# Pairing a minibinder with a strand of a fungal cupin

An arginine sits midway along a β-strand of our target, a cupin type-2 domain-containing protein from Pezizomycotina, with a valine on either side on the same face. Our binder is a 66-residue minibinder. All structures and outcomes here come from computer models, and none has been checked by experiment.

Target sequence: MTRSITTHDANGTAGSVCRIVDIGPDVTSAMHRTFSIDYGVVLEGEVELILDSEETRRLKRGDMAIQRGTNHAWRNVTRTVDENGQRAGWARMLYVLLPILPLQLEGGERLTESVDGMGVARST

Starting binder: DESGELVELSYTERVFRRGGRTIKKKERRLRLGNFLIVLVEKDTYWIQNGRPAPIRTSELAVKRIN

A model of the two together, with the target as the first chain:
């Protein structure tokens, strides 16, 4: 599934982010929201995208998720195990974050960036 | 001036704890013409369900200054 922003400038005032994230075995990232359109691609391993709505989606190498301002987390669900049966596989994601204008929802609501779990810098 | 010249503005390296997590963050800021370039490497470590939970991030951010 893909979603795109085609009605706004890429950014007149903010920049773009290219990010590689390595997620350790069986790790779930903190839930967070970005003020951006996020293109996320699985480079290695398997991940589960967890949305604020409790909706989840599994992605494997080569799969892409496109998110526009969602509150989300990633779980490393890579099935590789060590000799003791413990999860040992890392997952690797490539993210490209592009700036967006504040969304105008029906009724005039605006989305804002937020970070659950503290310590994650906002990108805008 | 010369827009093709890359100039380093700053480099910082920090280690701190937040919310039970240990965070090691390296940040380099550079200027290339009208662009601000920020390179960040971040290692975050905590315990999840009795097990280590490492996450590593390598990030390039580019912003037009003018």
């Amino acid at each position: 599934m893909t979603r795109s922003i085609t009605t706004h400038d890429a950014n007149g005032t903010a920049g773009s982010v290219c990010r590689i994230v390595d997620i350790g075995p069986d790790v779930t990232s903190a839930m967070h929201r970005t003020f951006s359109i996020d293109y996320g691609v699985v480079l290695e391993g398997e991940v589960e995208l967890i949305l604020d709505s409790e909706e989840t989606r599994r992605l494997k190498r080569g799969d892409m998720a496109i998110q526009r301002g969602t509150n989300h987390a990633w779980r490393n669900v890579t099935r590789t195990v060590d000799e003791n049966g413990q999860r040992a596989g890392w997952a690797r994601m490539l993210y490209v974050l592009l700036p967006i204008l504040p969304l105008q929802l029906e009724g005039g609501e605006r989305l804002t960036e937020s970070v659950d779990g503290m310590g994650v810098a906002r990108s805008t | 001036d010369e827009s093709g010249e890359l100039v380093e503005l700053s480099y910082t390296e920090r280690v701190f704890r937040r919310g039970g997590r240990t965070i090691k963050k390296k940040e380099r800021r550079l200027r290339l013409g009208n662009f601000l370039i920020v390179l960040v490497e971040k290692d975050t470590y905590w315990i999840q369900n009795g097990r280590p939970a490492p996450i590593r991030t390598s990030e390039l951010a580019v912003k037009r200054i003018n």

That arginine is the target's Arg19, between Val17 and Val21. The binder's fourth strand runs alongside: its residues 54, 56, 58, 60 and 62 form backbone hydrogen bonds with the target's Gly24, Asp22, Ile20, Cys18 and Ser16, respectively. Every mutation below is in the binder. Each variant is made from and compared with the template, the best design so far.

## The fourth strand and its neighbors

Ser58 pairs with the target's Ile20, while Glu59 lies against Val17 and forms a salt bridge with Arg19. What happens with Ser58Asp and Glu59Lys? The variant is disfavored by the calculation, and its placement on the target becomes uncertain. Lysine would face Arg19 with a like charge, a plausible cost, though aspartate is also a poor strand former.

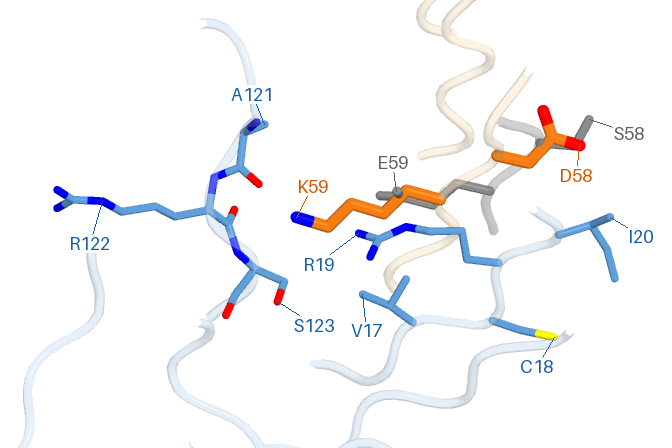
Ser58Asp and Glu59Lys, overlaid on the template's pose near the target's Arg19 and Ile20, with old side chains gray, new ones orange and target residues blue. Each close-up shows one of several predicted models, with close polar atoms joined by dashes; the discussion ignores those that don't recur across predictions.

Ala53 rests on the target's Val27, Arg56 pairs with Asp22, and Lys63 touches Gly15. How do Ala53Trp, Arg56Asn and Lys63Val fare together? Computed binding goes down. With no reliable model of the complex, we can only suspect that tryptophan is too bulky or that asparagine weakens the strand.

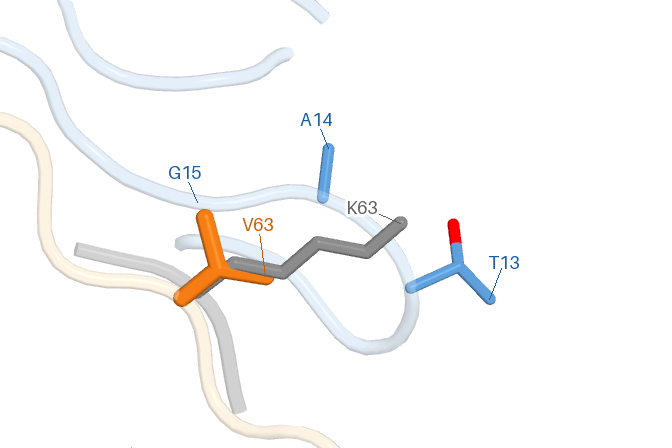
Lys63Val, overlaid on the template's pose by the target's Thr13, Ala14 and Gly15.

Next to Glu59 and its salt bridge, Leu60 pairs with the target's Cys18. What of Glu59Leu with Leu60Tyr? They are predicted to destabilize the complex, and no clear binding mode emerges. Leucine might suit Val17, but it cannot balance the charge of Arg19.

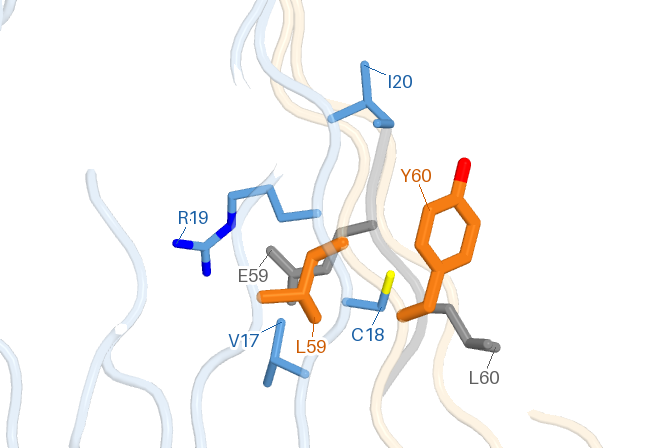
Glu59Leu and Leu60Tyr, overlaid on the template's pose along the target's Val17 to Ile20.

Arg51 hydrogen-bonds to the backbone of the target's Arg87, Ser58 pairs with Ile20, and Lys63 meets Gly15. Do Arg51Ile, Ser58Ile and Lys63Arg make a difference? They are predicted to be neutral, so the template stays. Ile51 only grazes Gln86, Ile58 keeps the backbone bond, and Arg63 forms a salt bridge with Asp9. The binder also shifts, bringing its Val38, Glu59 and Ala61 against the target's Ile5. Gains and losses may cancel.

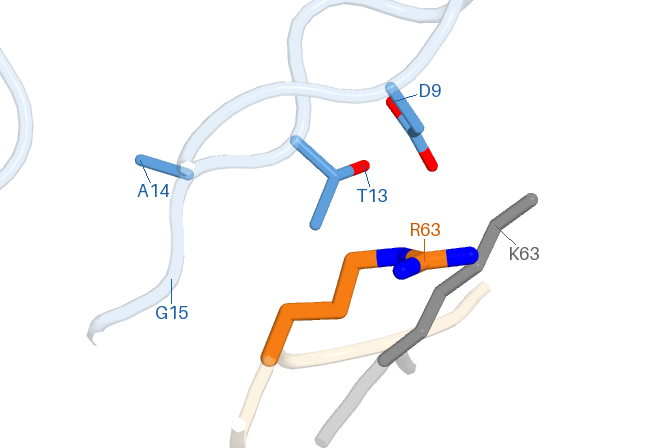
Lys63Arg with the target's Asp9, Thr13, Ala14 and Gly15.

On the binder's second strand, Arg21 brushes the target's Ala30. What if Arg21Thr joins Arg51Asp and Glu59Tyr, at the positions that engage Arg87 and Arg19? Computed binding falls sharply, and the docking is unresolved. Losing both the hydrogen bond and the salt bridge could explain this, but the three effects cannot be separated.

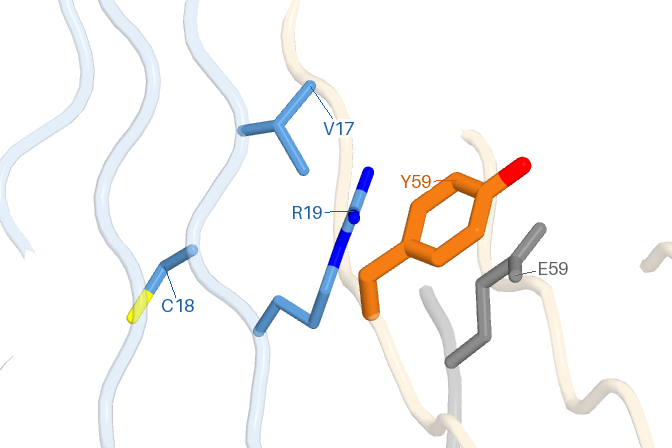
Glu59Tyr beside the target's Val17, Cys18 and Arg19.

Lys42, on the binder's third strand, has no stable partner, whereas Ile55 nestles against the target's Val27 and Ser29. Where do Lys42Arg and Ile55Arg lead? The pair is predicted to be deleterious, leaving no dependable arrangement. Ile55Arg is the more drastic change, putting a charge where a hydrophobic side chain met valine.

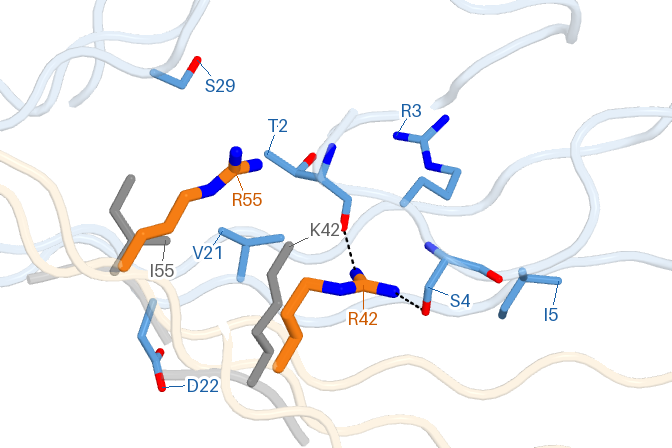
Lys42Arg and Ile55Arg with the target's Thr2 to Ile5, Val21, Asp22 and Ser29.

Trp46 leans on the target's Val27, and Thr57 on Arg19. What do Trp46His and Thr57Trp do? Computed binding is essentially unchanged, and neither is kept. His46 has no lasting contact, while Trp57 still lies against Arg19. Either both changes matter little, or one offsets the other.

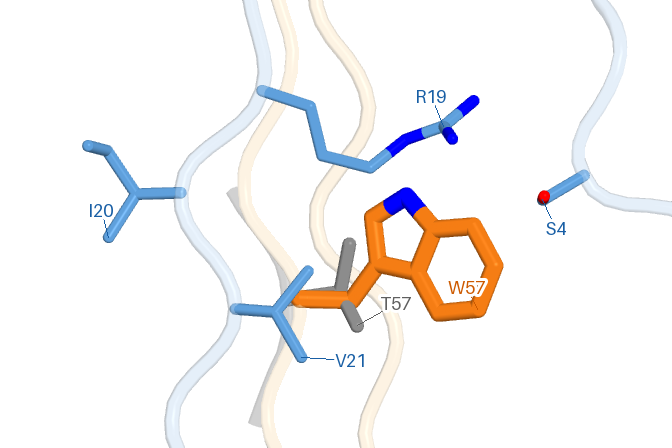
Thr57Trp among the target's Ser4, Arg19, Ile20 and Val21.

We return to Arg21, at the fringe by the target's Ala30, and Ala53, against Val27. How does the model treat Arg21Val with Ala53Leu? It strongly disfavors them and cannot settle on a pose. Leucine may crowd a spot that fits alanine, although the loss of charge at 21 could also matter.

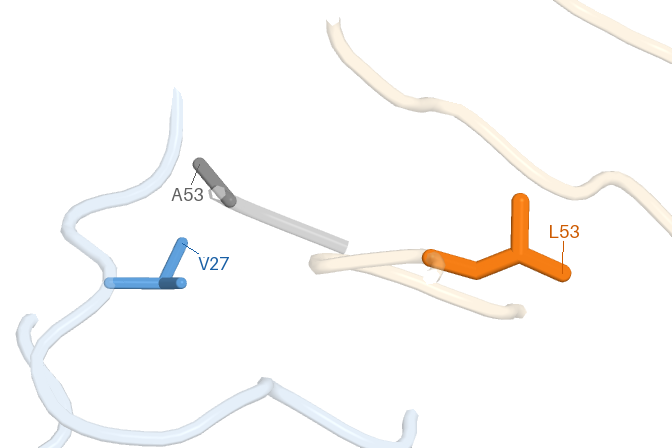
Ala53Leu, overlaid on the template's pose next to the target's Val27.

Valine is a good strand former, so what about Ala53Val and Ser58Val, at the contacts with the target's Val27 and Ile20? The predicted destabilization is large, and the binder's position is again doubtful. Position 58 has already accepted the similar isoleucine in a neutral variant, so suspicion falls on the added bulk at 53.

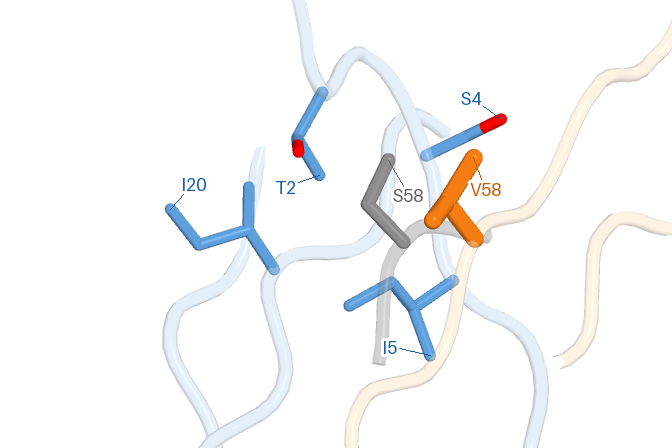
Ser58Val with the target's Thr2, Ser4, Ile5 and Ile20.

Lys42 has no regular contact, and Glu59 spans the target's Val17 and Arg19. What follows from Lys42Thr and Glu59Val? The calculation disfavors the variant and offers no trustworthy complex. The missing carboxylate beside Arg19 is once more a likely contributor.

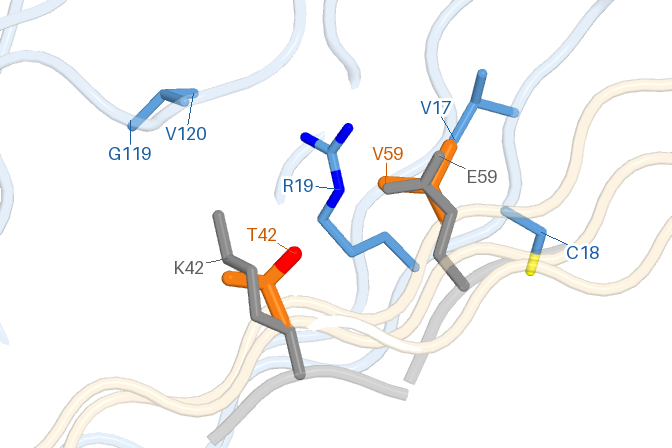
Lys42Thr and Glu59Val, overlaid on the template's pose with the target's Val17, Arg19, Gly119 and Val120.

Ile55 meets the target's Val27 and Ser29, and Leu60 pairs with Cys18. How do the conservative Ile55Val and Leu60Met behave alongside Lys42Phe, at the unengaged lysine? Computed binding goes down steeply. No convincing pose remains, and the contacts do not explain so large a drop.

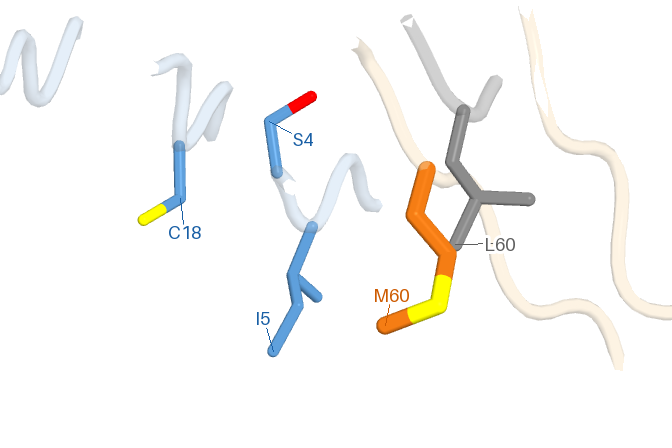
Leu60Met near the target's Ser4, Ile5 and Cys18.

Consider Ile55, against the target's Val27 and Ser29, together with Arg56, paired with Asp22. What is the effect of Ile55Pro and Arg56Trp? It is predicted to be deleterious, with the binding geometry left uncertain. Proline lacks an amide hydrogen and restricts the backbone, so it may distort the strand between two pairing residues.

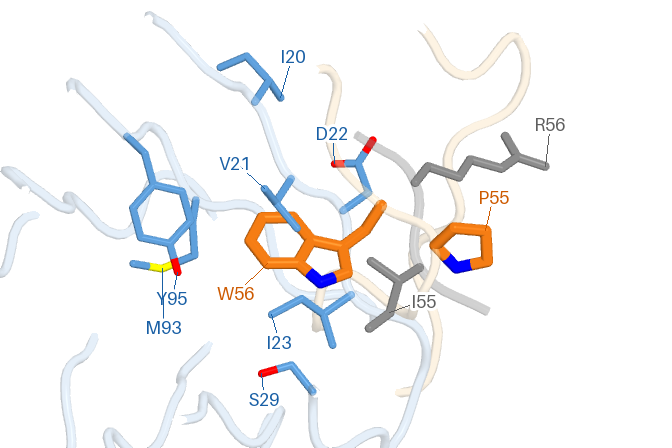
Ile55Pro and Arg56Trp, overlaid on the template's pose by the target's Ile20 to Ile23, Ser29, Met93 and Tyr95.

And Glu59Ile with Leu60Gln, opposite the target's Arg19 and Cys18? These are predicted to destabilize the complex, which is poorly defined. Every replacement of Glu59 has now come with a loss, pointing to the salt bridge, though none was made alone.

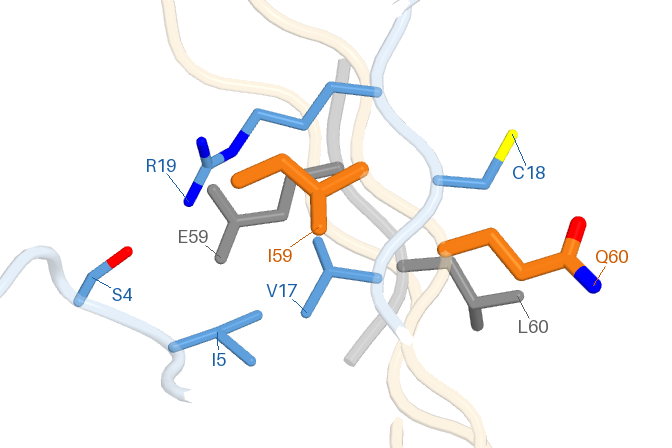
Glu59Ile and Leu60Gln with the target's Ser4, Ile5 and Val17 to Arg19.

Thr57 touches the target's Arg19, and Ser58 pairs with Ile20. What comes of Thr57Ile and Ser58Arg? The variant is favored by the calculation and becomes the template. Ile57 reaches Val21 as well as Arg19, and Arg58 preserves the backbone bond, although the binder's Gln48 loses its hydrogen bond to the backbone of Asp26. Isoleucine plausibly helps by covering the valine and the nonpolar stem of the arginine.

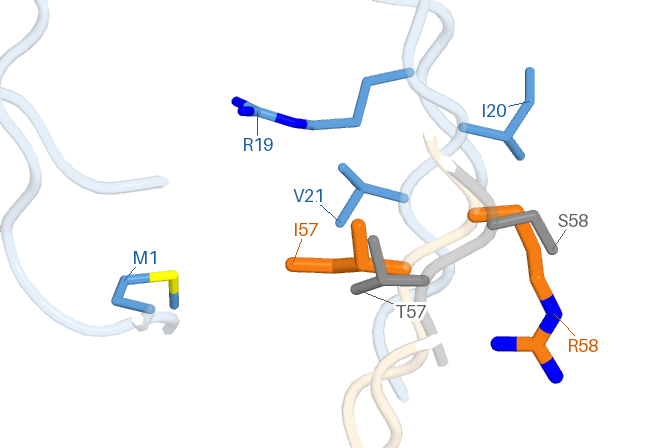
Thr57Ile and Ser58Arg with the target's Met1, Arg19, Ile20 and Val21.

## The rim and the target's N-terminal region

In this template, Arg21 skims the target's Ala30, and Lys63 only lightly meets Thr13, Ala14 and Gly15. Does exchanging basic residues, through Arg21Lys and Lys63Arg, matter? Computed binding goes up, and both are carried forward. Lys21 just brushes Met1, while Arg63 lies against Asp9 and Thr13 and forms a salt bridge with Asp9. That bridge is the likeliest reason, though it also appeared in a neutral variant with different companion mutations.

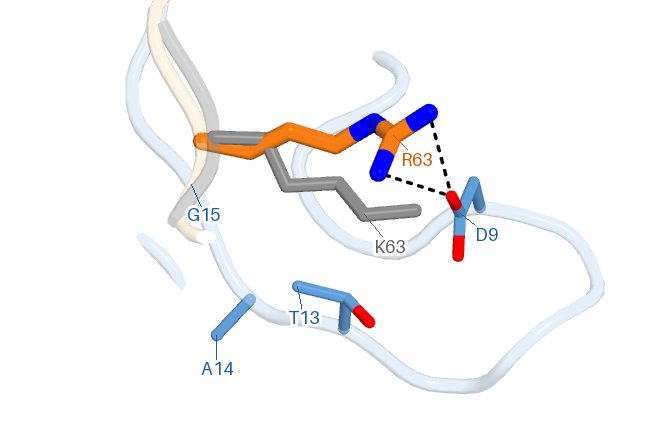
Lys63Arg beside the target's Asp9 and Thr13 to Gly15.

The binder's loop residues Asp1 and Asn34 have no persistent target contact, and Lys42 now lies against the target's Arg3. What should we expect from Asp1Gln, Asn34Arg and Lys42Gln? They are predicted to be strongly beneficial, and all three enter the template. Gln42 rests on Thr2, while Gln1 and Arg34 stay unengaged. Removing a positive charge beside Arg3 may help, but the binder's Arg18 now approaches that same arginine, so the contacts do not account for the size of the gain.

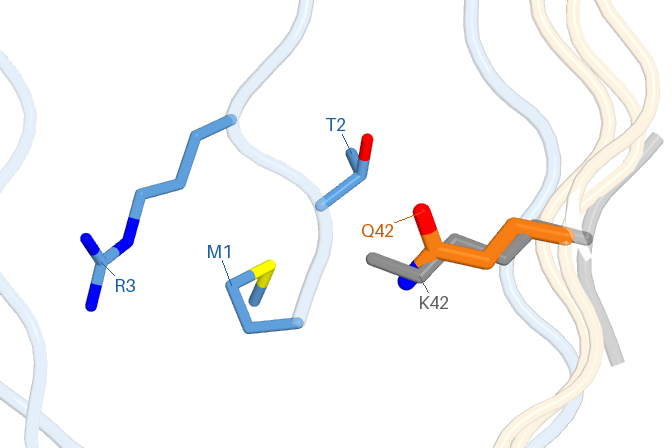
Lys42Gln with the target's Met1, Thr2 and Arg3.

Neither Phe16, on the binder's first strand, nor Ile65, near its C terminus, holds on to the target. What do Phe16Tyr and Ile65Leu change? The calculation finds little difference, and the template is retained. Tyr16 grazes Thr2, Leu65 remains free, and Arg63 sits more snugly against Asp9. Mild substitutions at the periphery seem to count for little here.

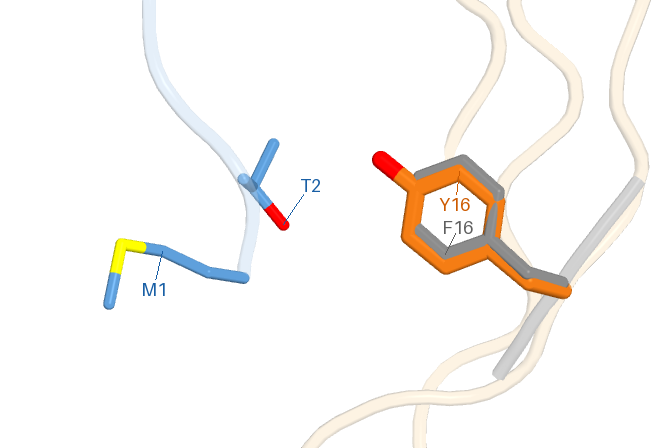
Phe16Tyr near the target's Met1 and Thr2.

## The patch around Ile23 and Val27

Ile55 now contacts the target's Ile23, Val27 and Ser29, and Arg58 pairs with Ile20. What happens with Ile55Thr and Arg58Met? Computed binding goes down, so the template stands. Met58 keeps the backbone bond, but Thr55 retains only Ile23. The binder's Arg56 also leaves the target's Trp90, and its Arg18 moves away from Arg3. A smaller, more polar side chain at 55 probably covers this largely hydrophobic patch less well.

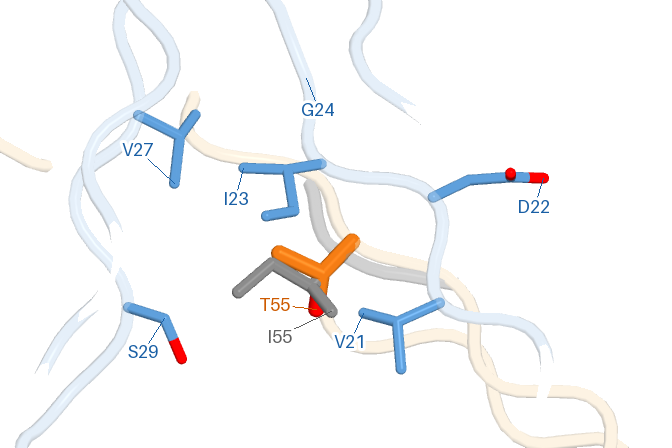
Ile55Thr with the target's Val21 to Gly24, Val27 and Ser29.

## The whole interface

The best design carries Asp1Gln, Arg21Lys, Asn34Arg, Lys42Gln, Thr57Ile, Ser58Arg and Lys63Arg. It is strongly favored over the start by the calculation, and its interface is modelled with confidence.

Final binder: QESGELVELSYTERVFRRGGKTIKKKERRLRLGRFLIVLVEQDTYWIQNGRPAPIRIRELAVRRIN

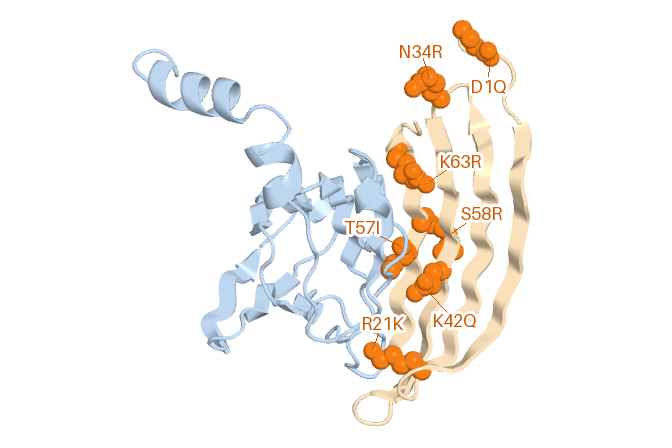
The final complex, with the target pale blue, the binder pale orange and side chains that differ from the start as orange spheres.

So what does this target want? The predictions favor an intact binder strand from 54 to 62, paired with the target's Gly24 to Ser16. Position 58 pairs through its backbone and accepts serine, isoleucine or arginine. Keeping Arg56 and Leu60 is the cautious choice, since every variant that altered either lost ground.

Among side chains, they favor glutamate at 59, which bridges to the target's Arg19 and in the final model also hydrogen-bonds to Ser4. They favor isoleucine at 57 over Arg19 and Val21, isoleucine at 55 against Ile23, Val27 and Ser29, and a small alanine at 53 beside Val27. At the rim, the preferred residues are arginine at 63 for Asp9 and glutamine at 42 by Thr2, with Arg51 still bonding to the backbone of Arg87.

The calculations argue against removing the negative charge at 59, enlarging 53, or making 55 smaller, charged or proline. Because mutations always came in groups, these preferences are inferences, best supported where several variants agree.